Client: A strand histidine, sharing its site with a cluster of phenylalanines, catches my eye on the peptidoglycan-binding protein CsiV from Panacagrimonas.

The target sequence is: MKSASVSRWSPCFLSLVLLLASTCAHAETWRVDLIVFRFLGGIDERGRLPQAPGLAGAIELDNASALSAAGITVLPDADFGLNDQWSKLKSSPQFKPLIRIAWTQNDPPVENGPRLHLMAGSKLKIRDEQGLGEREFQEVDGTVALHLGRFLHLDAAMIFTSPGEPAQSWMLSESRKMRSEELHHLDSPRLGLITKVSKWGPGLTSTVPAATP

My starting nanobody is: QVQLQESGGGLVQAGGSLRLSCAASGHTSNVPAMGWFRQAPGKEREFVGAIHILFDLTSYADSVKDRFTISRDNAKNTVYLEMNNLKPEDTAVYYCAASPHGTSAARSDPSGYYWGQGTQVTVSS

Backbone model:
């Protein structure tokens, strides 16, 4: 076979020839570190009728093939970042940390990035308004997605649902323009989200320093 | 239950600097975040920047990033906005805001925030 085309071979293909069995077609890989937390204090702001998030097409964190197809690798717990923020939330009487995750993502799409399904807290059984049956809700439930058009964006669509008379839901829904290496705080009446996006690549070790003086 | 008092506004030439102060009093232990908004004549109020008291995390609108700096003095319950390299388009009434549930970076619904009276900043060309 003599159809080896040099002009079609990108630097990624040349790397494949040397040591990689996998295709190396990705130009940029990004790391996301993210914490979802809730406020424990009472706020009089009214919620909406209980809602579940739209999860069509969302990727479950235990679905390895879907994650891989989206170019996403969820990091092990030991490699999660934002240690300082996590510790402050855990020790605060005003906040409850709920979710901490980090992942890498190859070539985020221009729009509508792959949505990761995140959930926390209790499963709730809430009687519908007519009292005819019960629906199940996850206390904290929703999606996050990273995409890269002209700028990096993190899309968050998270719902907090509380039982009560009446039961209510509150949303954190935002597309935040991100700056690389900057810590961002997305805010809402019941939920908060701390996140950082950074470059990730071969030869880069994305190790967050354990402590600062 | 929280009162906010701004100070430090005034007239300044383009390229100059000003430092605004916002002193908080009352039940300040229930205020996890403070920030700044501004409103130019005939325009909507817009977010300038905020500091989350728990994290010492600041955030800024793109239009002021790298020119404005927010800091705080917990002993005085005071937040500062240091404005450098001022431009005529920075002319506005600047409002201090305090959010009982997070940073003032929430963009869709600032209801439930505490607000100061505002201080005028005028940048002459």
């Amino acid at each position: 076979m003599k159809s080896a085309s040099v002009s079609r071979w990108s630097p990624c293909f040349l790397s494949l020839v040397l040591l990689l069995a996998s295709t190396c077609a990705h130009a940029e890989t990004w790391r996301v570190d993210l914490i979802v937390f809730r406020f424990l204090g009472g706020i009089d702001e009214r919620g909406r009728l209980p809602q579940a998030p739209g999860l069509a097409g969302a990727i479950e964190l235990d679905n390895a093939s879907a994650l891989s197809a989206a170019g996403i690798t969820v990091l092990p717990d030991a490699d999660f970042g934002l240690n300082d923020q996590w510790s402050k939330l855990k020790s605060s009487p005003q906040f409850k940390p709920l979710i901490r995750i980090a992942w890498t993502q190859n070539d985020p799409p221009v729009e509508n990035g792959p949505r990761l399904h995140l959930m926390a807290g209790s499963k709730l059984k809430i009687r519908d308004e007519q009292g005819l049956g019960e629906r199940e809700f996850q206390e904290v439930d929703g999606t996050v997605a990273l995409h890269l058009g002209r700028f990096l964006h993190l899309d968050a669509a998270m719902i907090f649902t509380s039982p009560g008379e009446p039961a209510q839901s509150w949303m954190l829904s935002e597309s935040r323009k991100m700056r690389s290496e900057e810590l961002h705080h997305l805010d809402s009446p019941r939920l908060g989200l701390i996140t950082k996006v950074s470059k990730w690549g071969p030869g880069l070790t994305s190790t967050v320093p354990a402590a600062t003086p | 239950q929280v009162q906010l008092q701004e100070s430090g506004g005034g007239l300044v030439q383009a390229g100059g600097s000003l430092r605004l102060s916002c002193a908080a009093s009352g039940h300040t232990s229930n205020v996890p975040a403070m920030g700044w908004f501004r409103q130019a004549p005939g325009k909507e109020r817009e977010f300038v920047g905020a500091i989350h008291i728990l994290f010492d995390l600041t955030s800024y609108a793109d239009s002021v990033k790298d020119r404005f700096t927010i800091s705080r003095d917990n002993a005085k319950n005071t937040v500062y906005l240091e404005m450098n390299n001022l431009k005529p388009e920075d002319t506005a009434v600047y409002y201090c805001a305090a959010s009982p549930h997070g940073t003032s970076a929430a963009r869709s619904d600032p209801s439930g925030y505490y607000w100061g009276q505002g201080t005028q900043v005028t940048v002459s060309s």

Consultant: That is target H185. Nanobody numbering here is sequential, with no antibody scheme. Every structure and effect I describe is computed rather than measured. Each mutant is compared with the template, meaning the best design so far.

Client: Is H52F, in the binder's CDR2, predicted to strengthen or weaken binding?

Consultant: Predicted to strengthen it greatly, so this becomes the template. Histidine rests only against target H185, whereas phenylalanine also reaches F37, F39, F95 and I194. A nonpolar ring probably suits that greasy patch better.

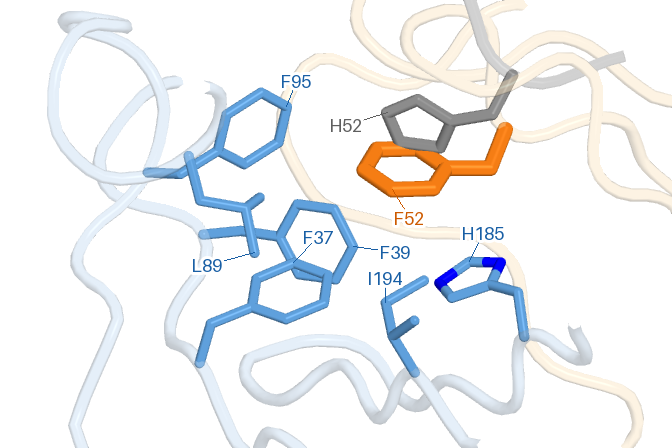
H52F, with the old side chain gray and the new one orange, among target F37, F39, F95, H185 and I194 in blue. Only one of the repeated predictions is pictured each time, with dashes for its possible hydrogen bonds; the text follows the consensus of the predictions, so the two can differ.

Client: True or false: the CDR3 mutant T103S binds less tightly than the template.

Consultant: False; predicted binding is roughly equal. Serine keeps the side-chain hydrogen bond to target D187, though the backbone one drops out. Threonine stays.

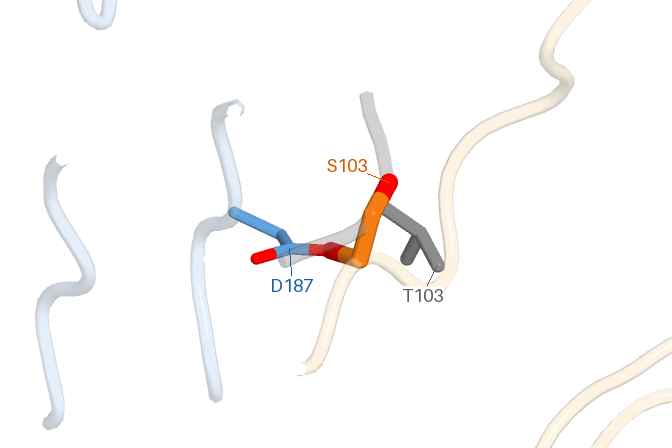
T103S beside target D187.

Client: Before I order L57I, in CDR2, does it hurt binding?

Consultant: No, it is predicted to help, and we carry it forward. Leucine meets only target L183, while isoleucine adds H184, H185 and I194. Branching nearer the backbone seems to fit this surface better.

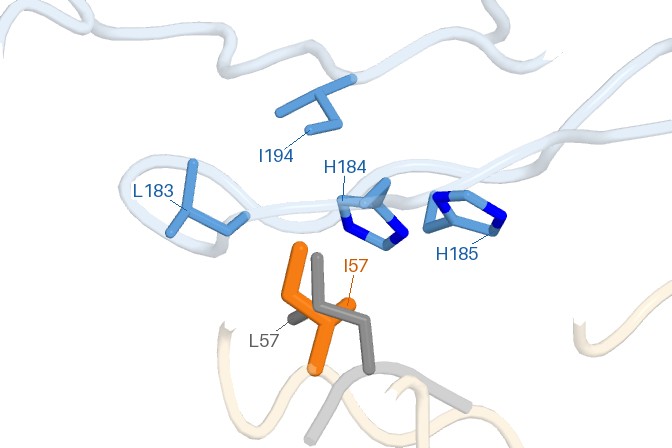
L57I with target L183, H184, H185 and I194.

Client: Should G102M, in CDR3, strengthen or weaken binding?

Consultant: Neither; predicted binding stays about the same. Glycine grazes target F39 and D187. Methionine lies against H185 and makes a backbone hydrogen bond to D187, but these contacts bring no evident gain, so glycine remains.

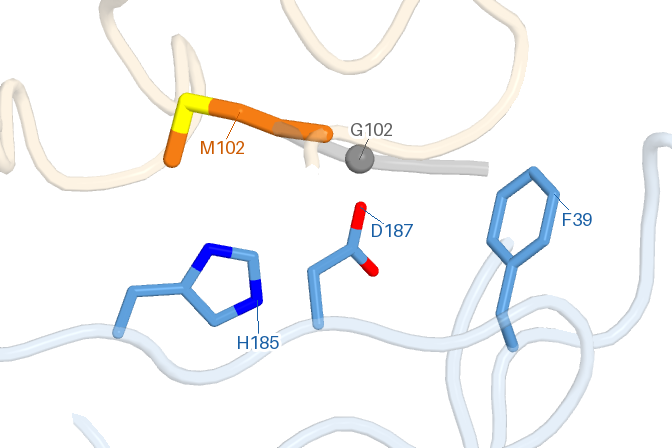
G102M with target F39, H185 and D187.

Client: True or false: Y113D, in CDR3, loosens binding.

Consultant: False; modelled binding is much the same. Neither residue holds a steady target contact here. Binder P32 picks up target F39 elsewhere, but the template stands.

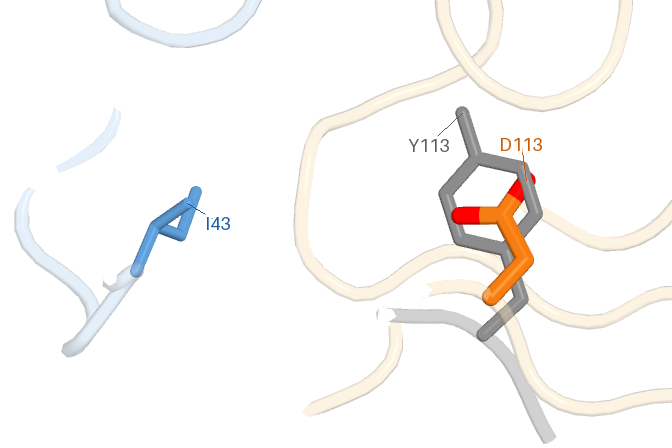
Y113D and target I43.

Client: Would ordering I57H cost me any binding?

Consultant: Yes, predicted binding suffers, so isoleucine stays. Histidine keeps target L183 but gives up H184, H185 and I194, suggesting that a flat, polar ring fits poorly. Elsewhere, binder L54 gains target L89, while binder D66 loses its salt bridge to target R179, which may add to the cost.

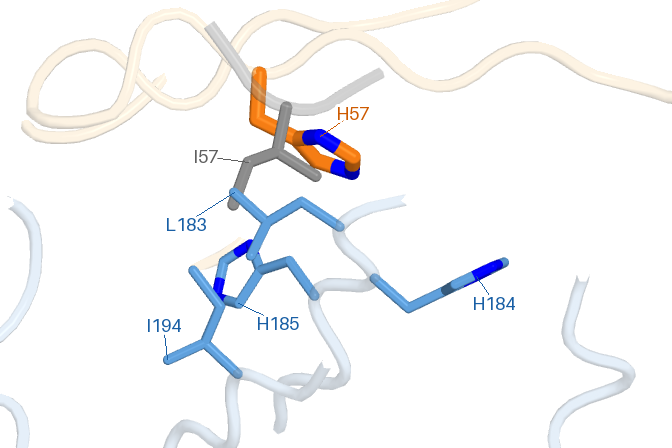
I57H with target L183, H184, H185 and I194.

Client: Which way does S104V, in CDR3, move binding?

Consultant: Neither way, by prediction. Valine lacks serine's hydroxyl and loses that hydrogen bond to target D187, but retains the backbone one. Binder T103 also loses its backbone bond to that aspartate, at no apparent cost. We keep serine.

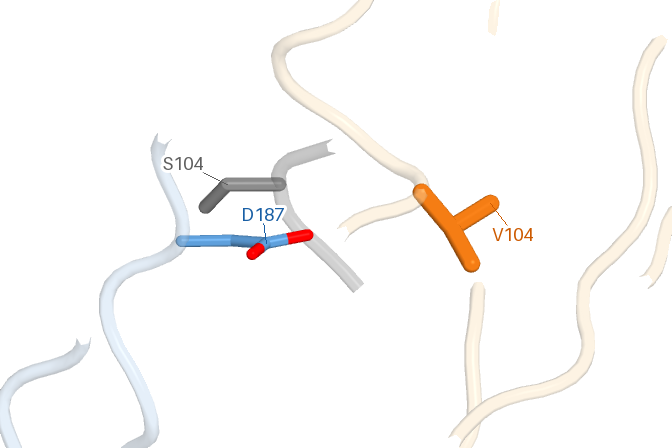
S104V beside target D187, with the old binder laid onto the new pose.

Client: Is it true that S104R binds less tightly?

Consultant: No, computed binding is roughly equal. Arginine preserves the backbone bond to target D187 and trades the hydroxyl's bond for a salt bridge with target E174. The cost of pulling charges out of water may offset that pairing. The template is unchanged.

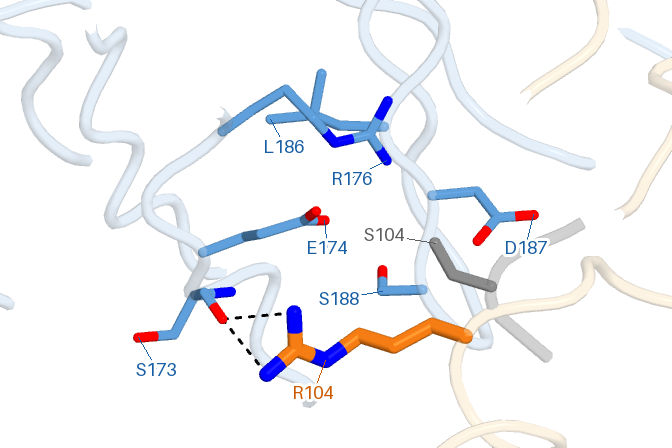
S104R with target residues including E174, R176 and D187.

Client: Before N30V goes on the order sheet, does this CDR1 swap hurt?

Consultant: No, it is predicted to be essentially neutral, and we leave it out. Either residue only brushes target Q94. Binder P32 and H101 both gain contact with target F39, without clear benefit.

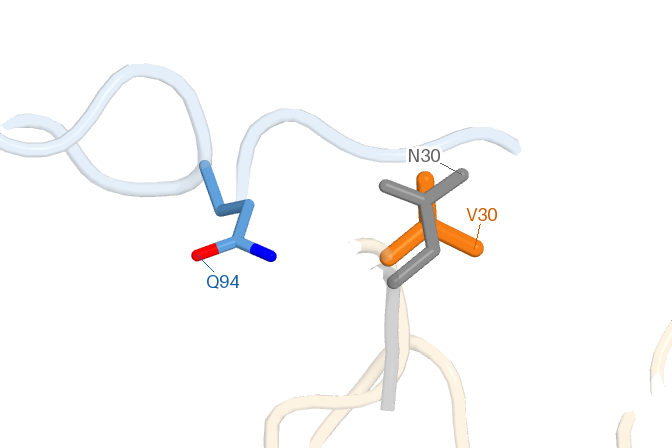
N30V near target Q94.

Client: Do you expect stronger or weaker binding from T103Y?

Consultant: Neither; expected binding holds level. Tyrosine keeps the backbone bond to target D187 and adds packing against H185, while binder K65 gains a salt bridge to target E182. Serine, threonine and tyrosine fare alike, so size seems to matter little here. Threonine stays.

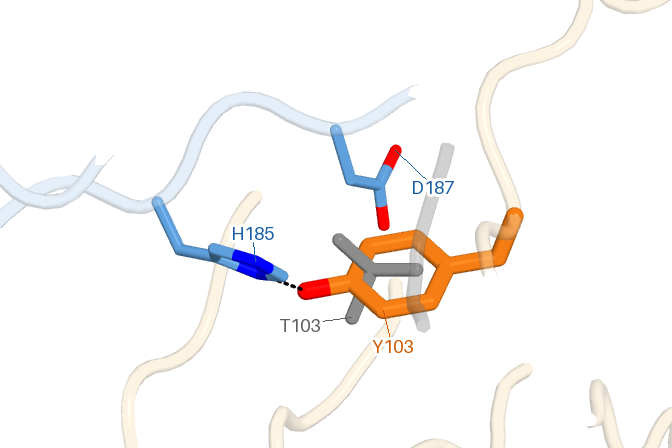
T103Y with target H185 and D187.

Client: True or false: P100G, in CDR3, weakens the hold on the target.

Consultant: False; the predicted hold is about equal. Proline only skims target I43 and glycine has no lasting contact, so there is probably little to lose. Proline remains.

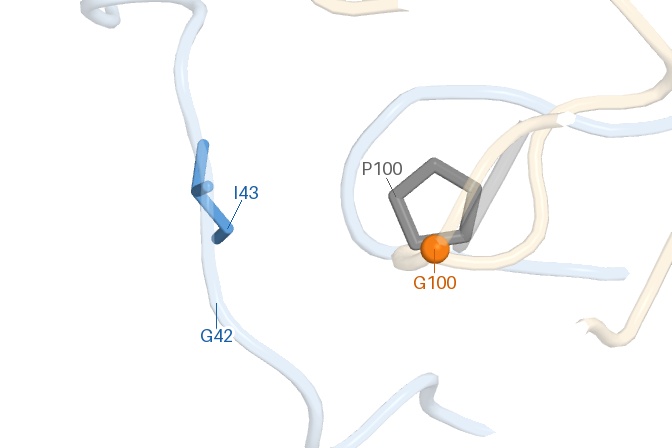
P100G with target G42 and I43.

Client: If I order S104A, does binding suffer?

Consultant: No, the prediction is essentially neutral, and the template stands. Alanine loses the side-chain bond to target D187 and keeps the backbone one, as valine and arginine do. The hydroxyl looks dispensable in this template.

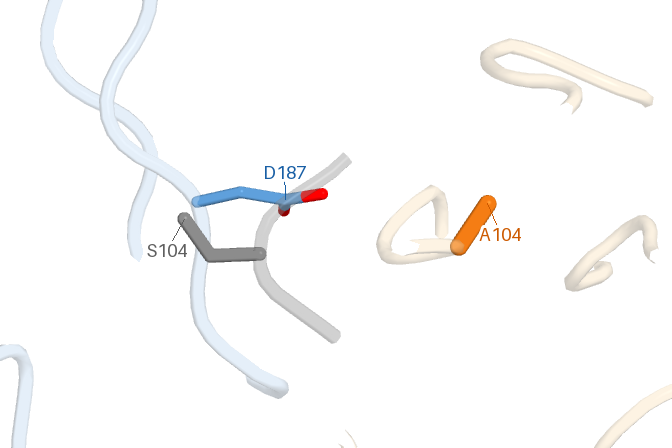
S104A beside target D187, with the old binder superimposed on the new pose.

Client: Is F52Y predicted to strengthen or weaken binding?

Consultant: Predicted to strengthen it, making this the new template. Phenylalanine at this stage touches target F37, F95 and H185. Tyrosine keeps H185, gives up the two phenylalanines, and both packs against and hydrogen-bonds to D187. A large ring with a polar tip plausibly suits this boundary between greasy and charged surface.

Other shifts may contribute. Binder F55 gains target F37 and H185 but loses K88, binder I57 loses target H184, and binder K65 pairs with target E182.

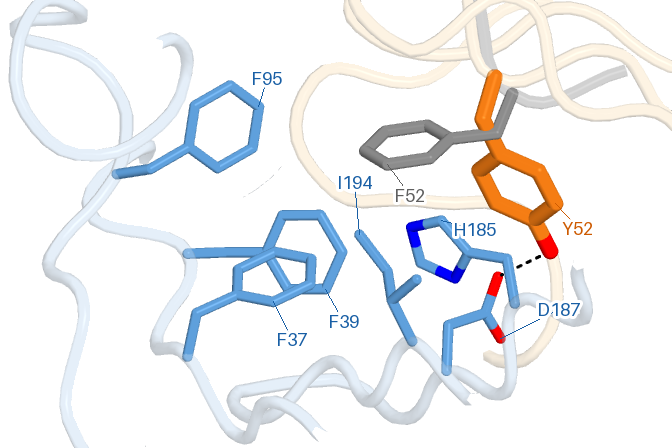
F52Y among target F37, F95, H185 and D187.

Client: True or false: the CDR3 mutant G112D binds less tightly.

Consultant: True, predicted binding is far weaker, so glycine stays. Glycine lightly touches target I43, whereas aspartate puts a negative charge near target E45. Repulsion is a likely cause, and the loop may also need glycine's flexibility. Binder S104 stops packing against target D187, and new contacts from binder P100 and H101 to target I43 and P189, respectively, don't compensate.

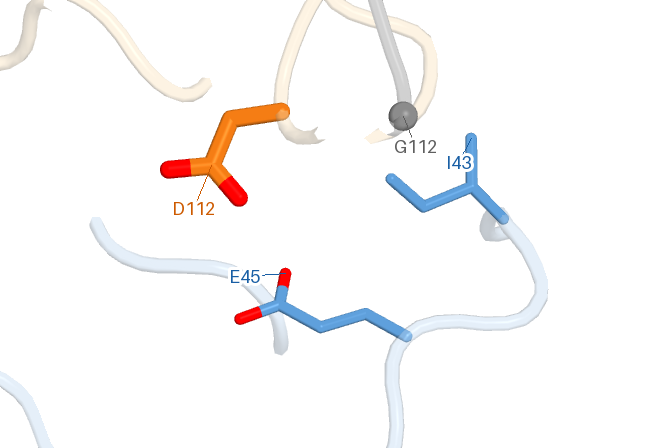
G112D with target I43 and E45, the old binder overlaid on the new pose.

Client: Before I order Y113I, does it do any harm?

Consultant: No, modelled binding hardly changes. In this template tyrosine leans on target I43, and isoleucine makes no stable contact, so that packing appears to be worth little. We keep tyrosine.

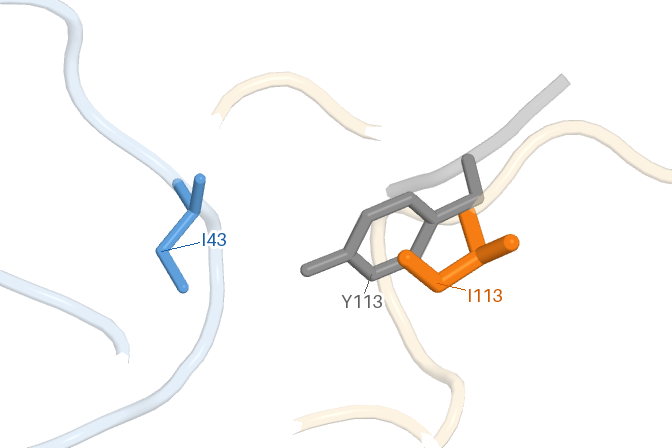
Y113I and target I43.

Client: Does L54M, in CDR2, tighten or loosen binding?

Consultant: Neither; predicted binding is about the same. Both residues pack against target K88 and F95, with a backbone hydrogen bond to K88. Methionine also reaches S92, but either hydrophobic chain seems adequate, and leucine stays.

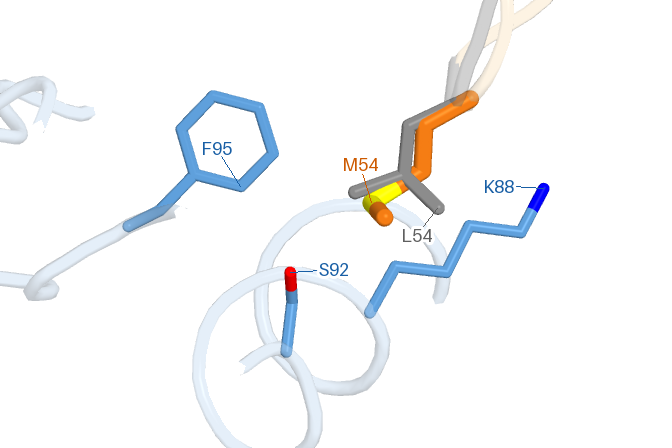
L54M with target K88, S92 and F95.

Client: True or false: F55T, next door, binds less tightly.

Consultant: True, it is predicted to bind less tightly. Phenylalanine nestles among target F37, Q85, L89, H185 and I194, while threonine only grazes Q85, K88, H185 and I194. It is probably too small and polar to fill that space. Binder L54 and I57 gain contacts, but H101 loses target I43. Phenylalanine stays.

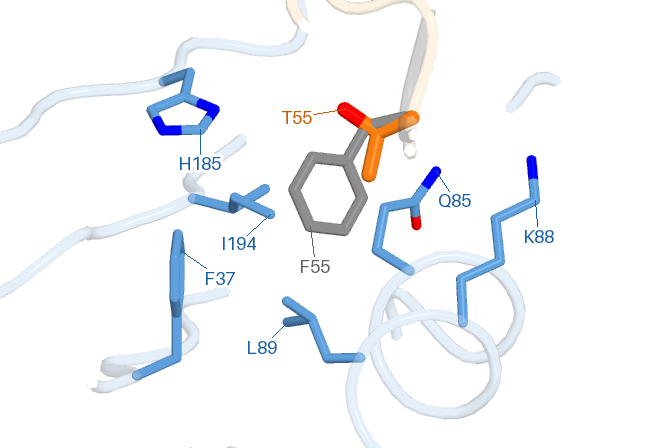
F55T among target F37, Q85, K88, L89, H185 and I194.

Client: Which design comes out best overall?

Consultant: The one carrying H52Y, reached through phenylalanine, and L57I. Its predicted binding is far better than the starting nanobody's, though confidence in the modelled interface is only moderate.

Its sequence is: QVQLQESGGGLVQAGGSLRLSCAASGHTSNVPAMGWFRQAPGKEREFVGAIYILFDITSYADSVKDRFTISRDNAKNTVYLEMNNLKPEDTAVYYCAASPHGTSAARSDPSGYYWGQGTQVTVSS

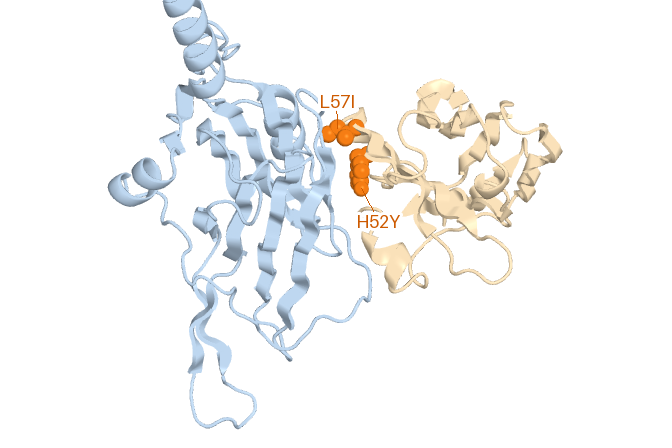
The whole final complex, with the target pale blue, the binder pale orange, and the H52Y and L57I side chains as orange spheres.

Client: So what does this target want from a binder?

Consultant: The predictions favor a CDR2 that covers target H185 and its hydrophobic neighbours. That means a large aromatic at binder position 52, preferably tyrosine, which can bond to target D187. It also means phenylalanine's bulk at binder position 55, isoleucine at 57, and either leucine or methionine at 54.

Around that core, binder S104 bonds to target D187, and framework K65 and D66 form salt bridges with target E182 and R179, though no swap tests those bridges directly. Binder positions 30, 100, 102, 103, 104 and 113 tolerate the swaps discussed without gaining from them, even where contacts are added. The predictions argue against histidine at 52 or 57, a small polar residue at 55, and especially replacing binder G112 with an acidic side chain near target E45.